# Side-chain substitutions in a minibinder against a DUF1540 domain-containing protein

The target is a DUF1540 domain-containing protein from Actinomycetes.

Target sequence: MQLPVISECAAESCAYNNDHTCHAVAITVGDLSDPVCETFMSADMEGGEPSVTGRVGACKMADCRHNTGLECHAPSITVGYERESVDCLTYAQA

Starting binder sequence: QSKREKEVKKYIRKLKDKYIKKGIPPSEIEKLVIRDAFKYYLLLGDLNQEESKLLQSVIKEIV

Backbone model:
């Protein structure tokens, strides 16, 4: 029922990242094949709300064990670099 | 304010008001509005990075 928080994001190049904390109000996870953070924005300036820790707003990864109805139900997620993209590292196929 | 921003604000305000009328506590309203809005715009195919930034800004302002 709770929107999971992003407990850590290693993507320091993201406009929403400050000290491994995501300051987006919420993120969207997934494209058709990869659990990418679709909210990632390459920074040349700061984004987000400094007092906010980001949550997963919606997730397209229907095959993730944590996904029900485009909602993530993990206790929290971590985000980081995976290969050449910024991904949800908590993604787990059911 | 752009026309798109006004449309998004109208929608977010409507969601917030719906939950206020149901007596939902403020902290739970924020989570419900985020969930509803992100799913709605995701299903419309309208949730690219620019639209996400707009949506986040509107939620922060209104909710």
């Amino acid at each position: 029922m709770q929107l999971p928080v992003i407990s850590e994001c290693a993507a320091e190049s993201c406009a929403y990242n400050n000290d491994h904390t995501c300051h987006a109000v919420a993120i969207t996870v997934g494209d058709l094949s990869d659990p990418v953070c679709e909210t990632f924005m390459s920074a040349d300036m700061e984004g987000g709300e400094p007092s906010v820790t980001g949550r997963v707003g919606a997730c397209k990864m229907a095959d993730c064990r944590h996904n029900t109805g485009l909602e993530c139900h993990a206790p929290s997620i971590t985000v980081g670099y995976e290969r050449e993209s910024v991904d949800c590292l908590t993604y787990a196929q059911a | 304010q752009s026309k798109r921003e006004k449309e998004v604000k109208k929608y977010i305000r409507k969601l917030k008001d719906k939950y206020i009328k149901k007596g939902i506590p403020p902290s739970e309203i924020e989570k419900l509005v985020i969930r509803d809005a992100f799913k709605y715009y995701l299903l419309l195919g309208d949730l690219n990075q620019e639209e996400s930034k707009l949506l986040q800004s509107v939620i922060k302002e209104i909710v």

All structures and changes in binding described here are computed from a model of the interface rather than measured.

## Helix 2 and neighbouring positions

In round 1, the binder is changed by E28R/L42D/L47A, and what follows is a large impairment of predicted binding. In the starting design, which remains the baseline, binder Leu42 rests against target Ala58 and Lys60, and binder Leu47, in a loop, against target Thr28. The variant cannot be placed reliably, perhaps because it removes both leucines and brings a charge to a packed surface.

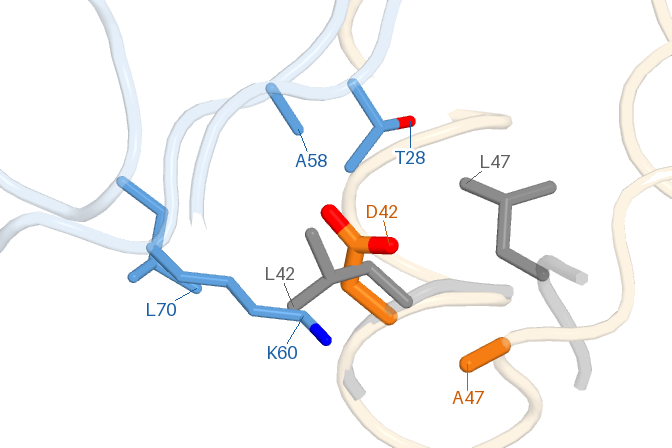
L42D/L47A overlaid on the baseline pose, with old side chains in gray, new ones in orange, and target Thr28, Ala58, Lys60 and Leu70 in blue. Dashes in these pictures mark polar contacts in a single prediction; the description keeps to bonds found in a majority of the models.

Scoring of E28Q/R35V/S52L in round 2 places it far below the baseline in predicted binding. Valine cannot reproduce the salt bridge from binder Arg35 to target Glu71, and leucine adds bulk where binder Ser52 only grazes target Ala26 and Thr39. Either could matter, but no dependable model of the complex emerges to distinguish them.

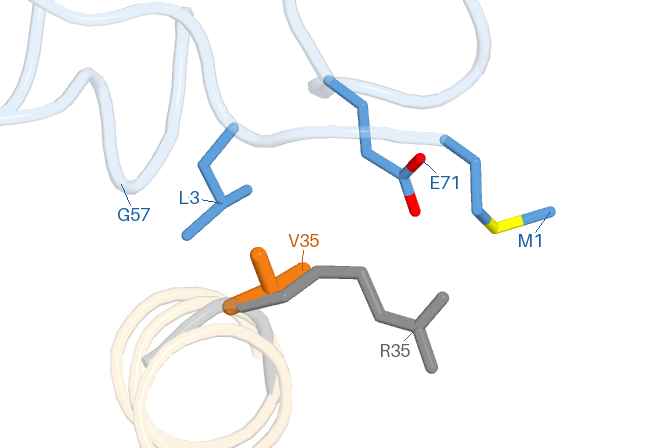
R35V overlaid on the baseline pose, near target Met1, Leu3 and Glu71.

L42A/K60I, in round 3, is a predicted gain for binding and becomes the baseline. Binder Ala42 still meets target Lys60 but no longer packs against target Ala58. On helix 3, binder Ile60 keeps the contact with target Glu49 and adds target Val25, a plausible partner for a branched hydrocarbon. Binder Lys53 and Gln56 gain hydrogen bonds to the target backbone at Glu46 and Ala26, respectively, while the glutamine loses its bond to target Tyr16. Neither substitution can be credited separately.

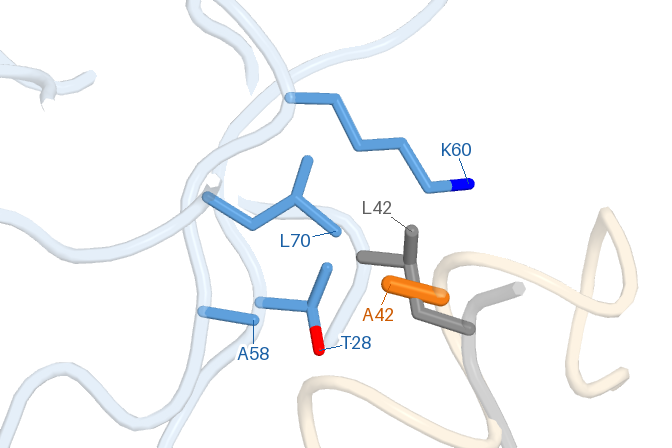
L42A beside target Thr28, Ala58, Lys60 and Leu70.

Round 4 alters the binder by A42L/S52Q/I60K, and predicted binding is impaired. The restored binder Leu42 reaches target Ala58, Lys60 and Leu70, and binder Gln52 hydrogen-bonds to target Thr39 and the backbone of target Glu38. Binder Lys60 forms a salt bridge with target Glu49 but gives up target Val25. That nonpolar contact may be worth more than the new polar ones, which must compete with water.

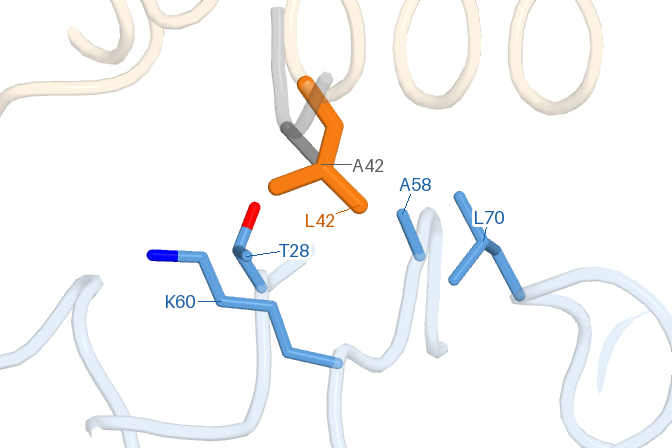
A42L among target Thr28, Ala58, Lys60 and Leu70.

In round 5, the computation places R35Q/G45A/E50L about level with the baseline, which is retained. Binder Gln35 lies against target Met1, Leu3 and Glu71 without the arginine's salt bridge, while binder Ala45 and Leu50 make no persistent contact. The bridge from position 35 thus appears dispensable, so its loss alone is an unlikely explanation for round 2.

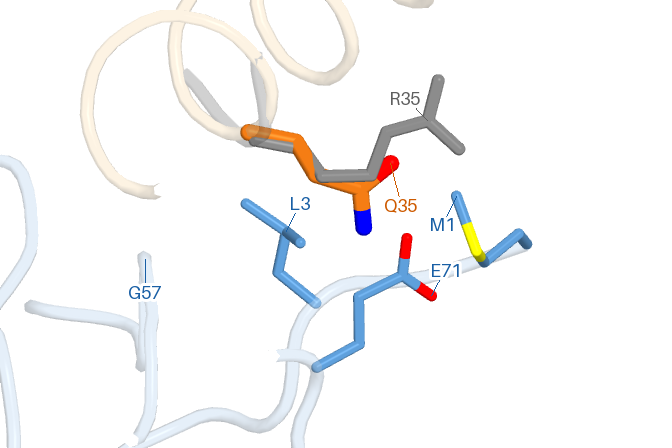
R35Q with target Met1, Leu3, Gly57 and Glu71.

## Polar and nonpolar contacts across helices 2 and 3

Round 6 introduces E28H/R35S/K39L/Q49F, with severe impairment of predicted binding. In the baseline, binder Arg35 and Lys39 both pair with target Glu71, while binder Glu28 and Gln49 hydrogen-bond to the target backbone at Met1 and Phe40. The variant finds no convincing placement, possibly because these polar interactions are all disturbed together.

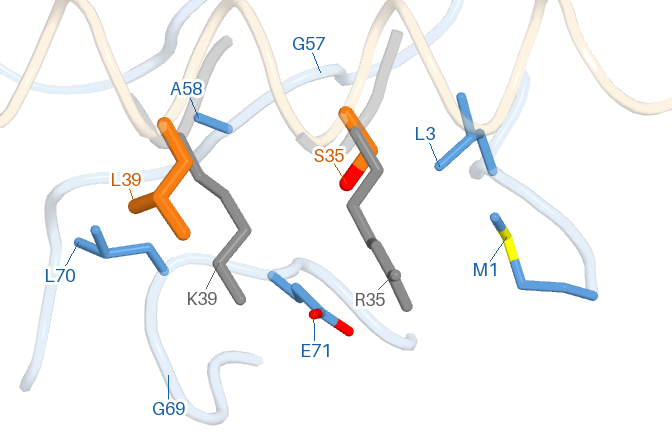
R35S/K39L superposed on the baseline pose, near target Met1, Gly69, Leu70 and Glu71.

Scoring puts E28S/K39L/I59A, the variant of round 7, far beneath the baseline in predicted binding. Leucine can supply neither the salt bridge from binder Lys39 to target Glu71 nor its hydrogen bond to the backbone of target Gly69. The other substitutions shorten side chains that touch target Met1 and Val25. The new arrangement is uncertain, but keeping binder Arg35 is evidently not enough to compensate.

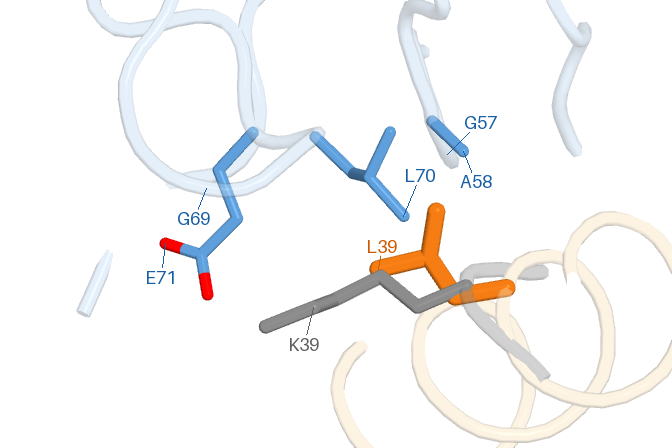
K39L superposed on the baseline pose, beside target Gly69, Leu70 and Glu71.

E7Q/Q49E/I60K is a large predicted loss in round 8. Binder Glu7, on helix 1, has no regular partner, whereas binder Gln49 bonds to the backbone of target Phe40 and binder Ile60 covers target Val25. Glutamate lacks the amide's ability to donate a hydrogen bond, and lysine missed the valine in round 4. Both explanations remain inferences, since the complex is not reliably modelled.

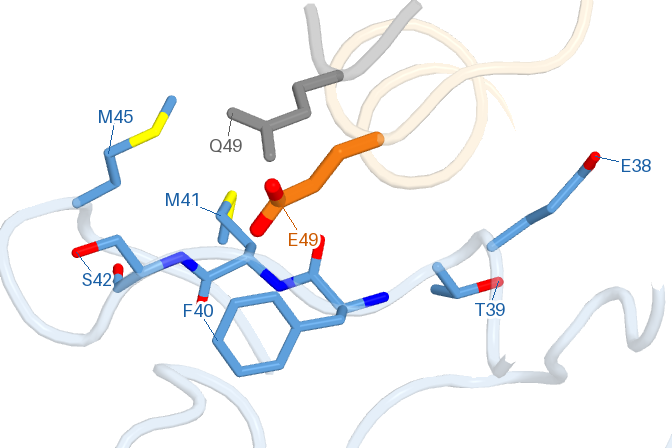
Q49E overlaid on the baseline pose, near target Thr39, Phe40 and Met41.

In round 9, the binder receives F38L/I59T, and expected binding falls sharply. Binder Phe38 lies across target Ala26, Ile27 and Gly57, and binder Ile59 meets target Val25. Exchanging a broad ring for leucine and a hydrocarbon for the smaller, polar threonine probably erodes this packing, although the variant yields no trustworthy structure to inspect.

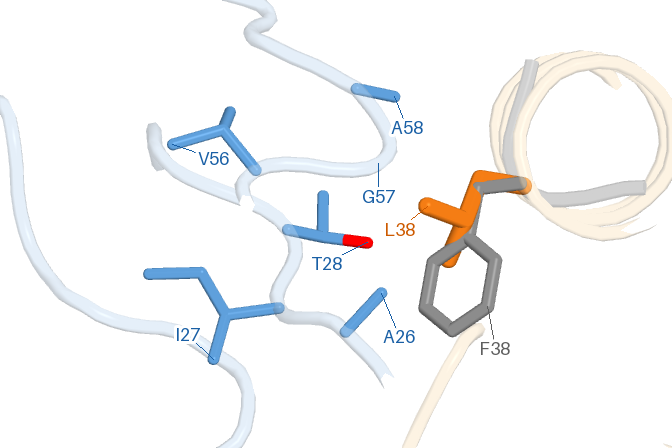
F38L overlaid on the baseline pose, against target Ala26, Ile27 and Gly57.

The prediction for R35Y/K39D/Q56H in round 10 lies far below the baseline. Both positive partners of target Glu71 disappear, one replaced by a negative charge. Histidine may also be unable to copy the hydrogen bonds from binder Gln56 to the target backbone at Val25 and Ala26. The model leaves the variant's position unresolved.

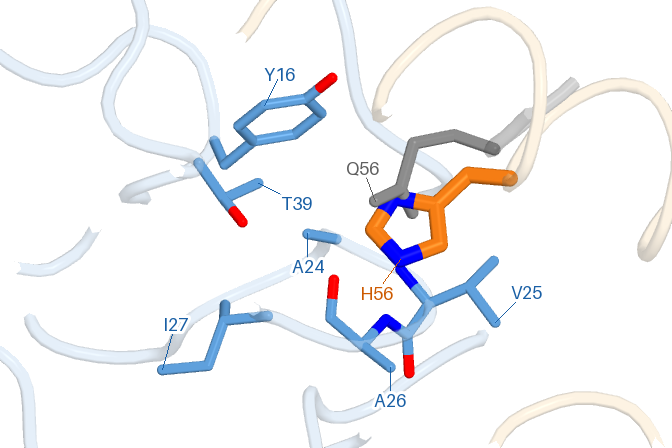
Q56H superposed on the baseline pose, near target Tyr16, Ala24, Val25 and Ala26.

## The target loop from Ala24 to Thr28 and its surroundings

E30R/K31L/S52N/Q56N, in round 11, is a predicted gain and is carried forward. Binder Arg30 forms a salt bridge with target Glu49, where the former glutamate made no lasting contact, and binder position 31 shifts from target Met1 and Leu3 to target Arg55. Binder Asn52 hydrogen-bonds to target Thr28 and Thr39, and binder Asn56 preserves the glutamine's backbone bonds with a shorter side chain. Compact amides seem to suit these loops, although the gain belongs to the whole set. It comes despite binder Arg35 leaving target Glu71.

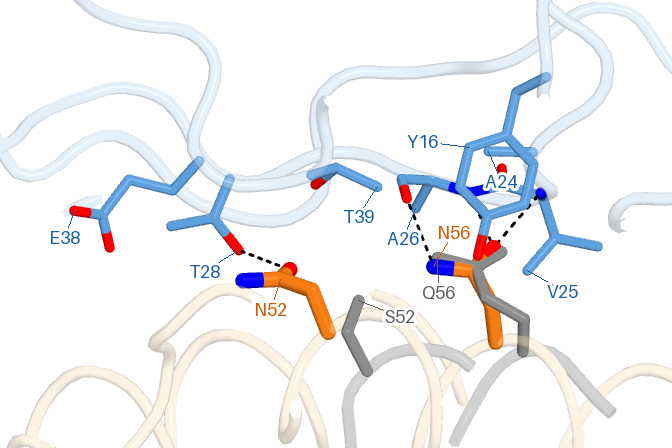
S52N/Q56N with target Ala24, Val25, Ala26, Thr28 and Thr39.

Round 12 changes the binder by K39E/L47Y/N52S/N56A, and a large predicted impairment follows. The amides at binder positions 52 and 56 are removed, a like charge replaces the partner of target Glu71, and a larger ring replaces the leucine on target Thr28. With no credible placement for the variant, the loss cannot be divided among these changes.

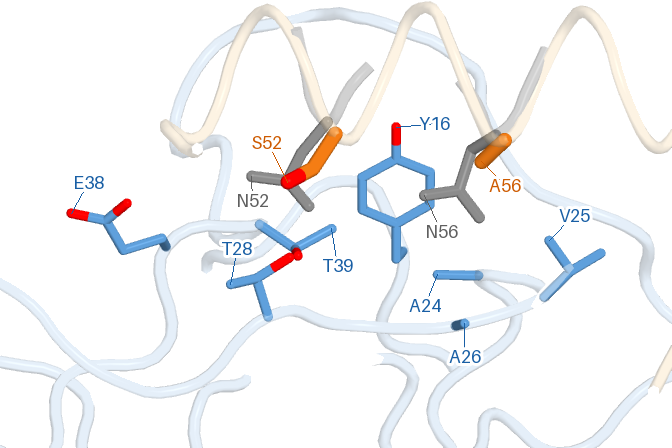
N52S/N56A overlaid on the baseline pose, near target Val25, Ala26, Thr28 and Thr39.

In round 13, scoring places R30E/A42M/L47M/N56I below the baseline in predicted binding. Binder Met42 spreads over target Thr28, Ala58, Cys59, Lys60 and Leu70, and binder Met47 keeps the contact with target Thr28. However, binder Ile56 touches target Tyr16 and Ala24 without the asparagine's backbone hydrogen bonds, and the bridge to target Glu49 is gone. Wider packing apparently fails to make up for these specific interactions.

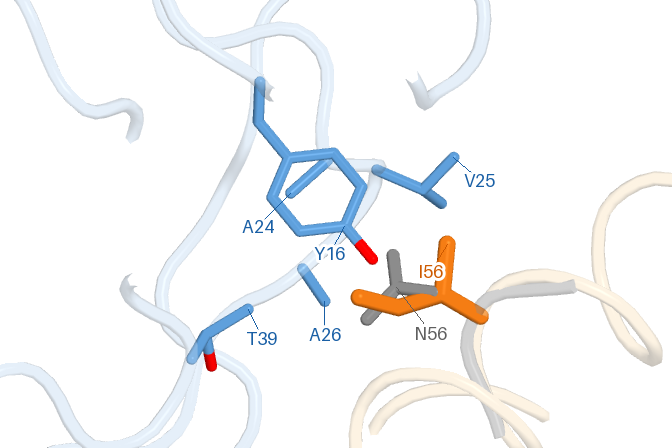
N56I beside target Tyr16, Ala24, Val25 and Ala26.

A42T/I59L is a loss for predicted binding in round 14. Binder Thr42 presses on target Ala58, Lys60 and Leu70, which alanine only brushes, and binder Leu59 still meets target Val25. These local contacts do not explain the decline, though the accompanying loss of the bridge from binder Arg30 to target Glu49 may contribute.

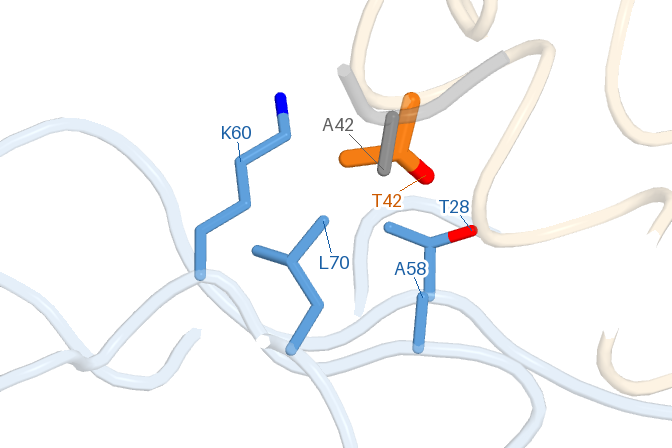
A42T with target Thr28, Ala58, Lys60 and Leu70.

With L32F/K39E/N52D in round 15, modelled binding is greatly impaired. Binder Asp52 keeps the hydrogen bonds to target Thr28 and Thr39, but binder Phe32 loses the leucine's contact with target Met1. Binder Glu39 now sits close to target Glu71, turning an attraction into a repulsion. This reversal is a likely contributor, although it is not tested alone.

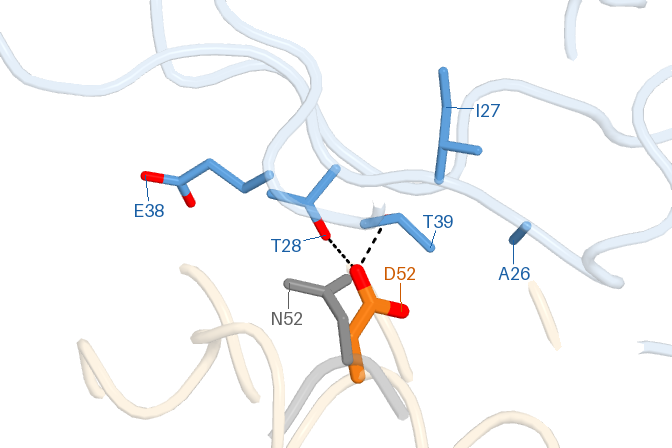
N52D near target Thr28, Glu38 and Thr39.

## The outer surface and the centre of the interface

Round 16 places K9E/K14E/E51M above the baseline in predicted binding, and all three substitutions are kept. Binder positions 9 and 14 on helix 1 and position 51 on helix 3 have no sustained contact with the target before or after. Elsewhere, binder Leu47 gains contact with target Lys60, and binder Asn52 bonds to the backbone of target Thr28. The benefit may be indirect, but the contacts do not reveal how it arises.

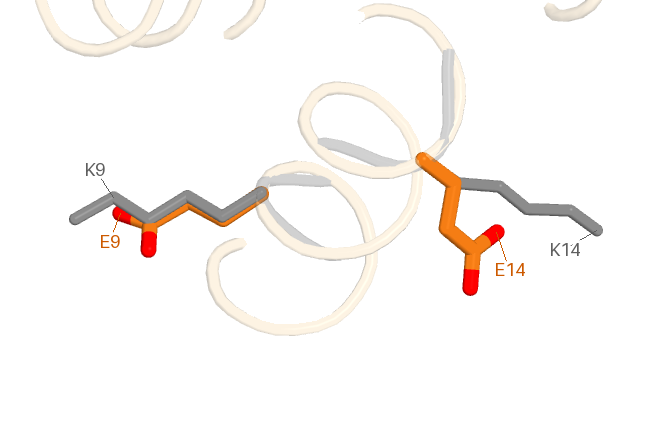
K9E/K14E, with no target residue near enough to be drawn.

I24E/F38W/S57E, in round 17, is a predicted gain and becomes the baseline. Binder Trp38 lies over target Ala26, Thr28, Gly57 and Ala58, and hydrogen-bonds to target Thr28 and the backbone of target Ile27. Its indole offers a broader face than phenylalanine and an NH donor, features suited to small residues with accessible backbone. Binder Glu24 and Glu57 make no stable contact, so tryptophan is the likeliest cause, though round 16 cautions against dismissing such positions.

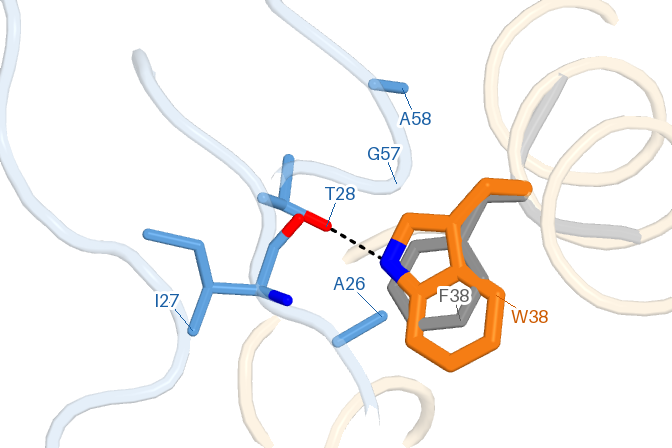
F38W against target Ala26, Ile27, Thr28, Gly57 and Ala58.

In round 18, the binder is changed by R30E/W38F, and predicted binding deteriorates greatly. The reversions remove the positive partner of target Glu49 and the indole that bonds to the target loop, and the complex can no longer be modelled with confidence. Earlier baselines tolerate binder Glu30 and Phe38 together, so these contacts do not fully explain the size of the loss.

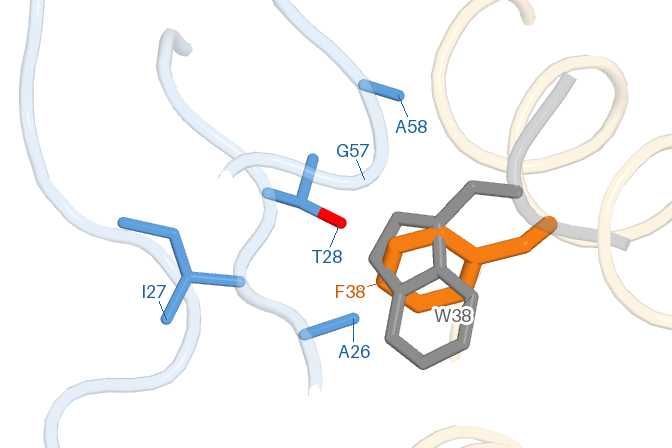
W38F superposed on the baseline pose, near target Ala26, Ile27, Thr28 and Gly57.

Scoring of L31D/K39L/N56Y in round 19 leaves it far below the baseline in predicted binding. Binder Asp31 gains a salt bridge with target Arg55, but binder Leu39 only packs against target Leu70 and Glu71. Binder Tyr56 bonds to the target backbone at Gly48 and Glu49 instead of Val25 and Ala26. Binder Arg30 also loses its bridge, and binder Trp38 its bond to target Ile27, suggesting that the new contacts displace a more favorable arrangement.

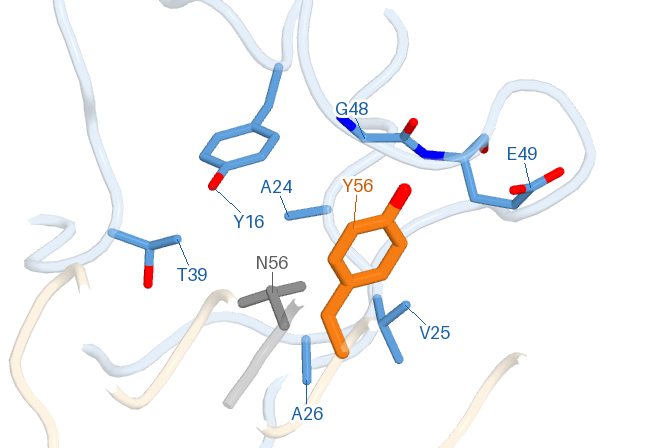
N56Y with target Val25, Ala26, Gly48 and Glu49.

## The interface as a whole

The best design is that of round 17, which accumulates the substitutions of rounds 3, 11, 16 and 17. Its interface is modelled with confidence, and its predicted binding is far better than that of the starting design.

Final binder sequence: QSKREKEVEKYIRELKDKYIKKGEPPSEIRLLVIRDAWKYYALLGDLNQEMNKLLNEVIIEIV

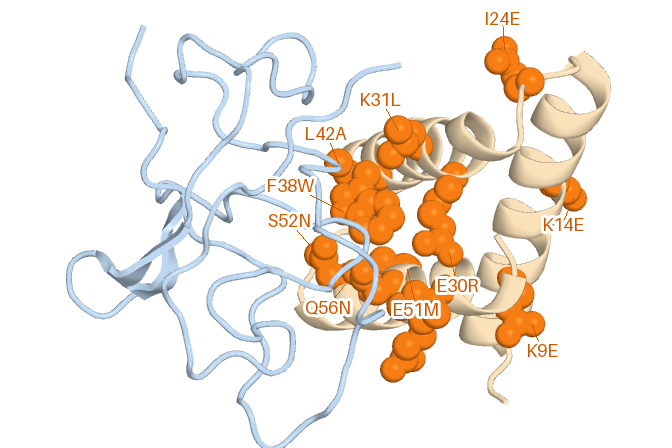
The final complex, with the target in pale blue, the binder in pale orange and side chains that differ from the start as orange spheres.

The predictions favor a binder that meets this target's loops with both packing and hydrogen bonds, although every positional preference is inferred from combined substitutions. At the centre, they favor tryptophan at binder position 38 and asparagines at 52 and 56, which together engage target Ala24 to Thr28 and Thr39. Around these, binder isoleucines at 34, 59 and 60 cover target Val25, binder Leu47 rests on target Thr28, and binder Gln49 bonds to the backbone of target Phe40. Positive charges are favored at binder positions 30 and 39, opposite target Glu49 and Glu71, whereas position 35 tolerates neutral glutamine. Alanine is preferred at binder position 42, even though larger residues touch more of the target.

The changes to avoid, on the same predictions, are neutralizing or reversing the charge of binder Lys39, shrinking the ring at binder position 38, and replacing the amide at binder position 56 with a side chain unable to bond to the backbone of target Val25 and Ala26.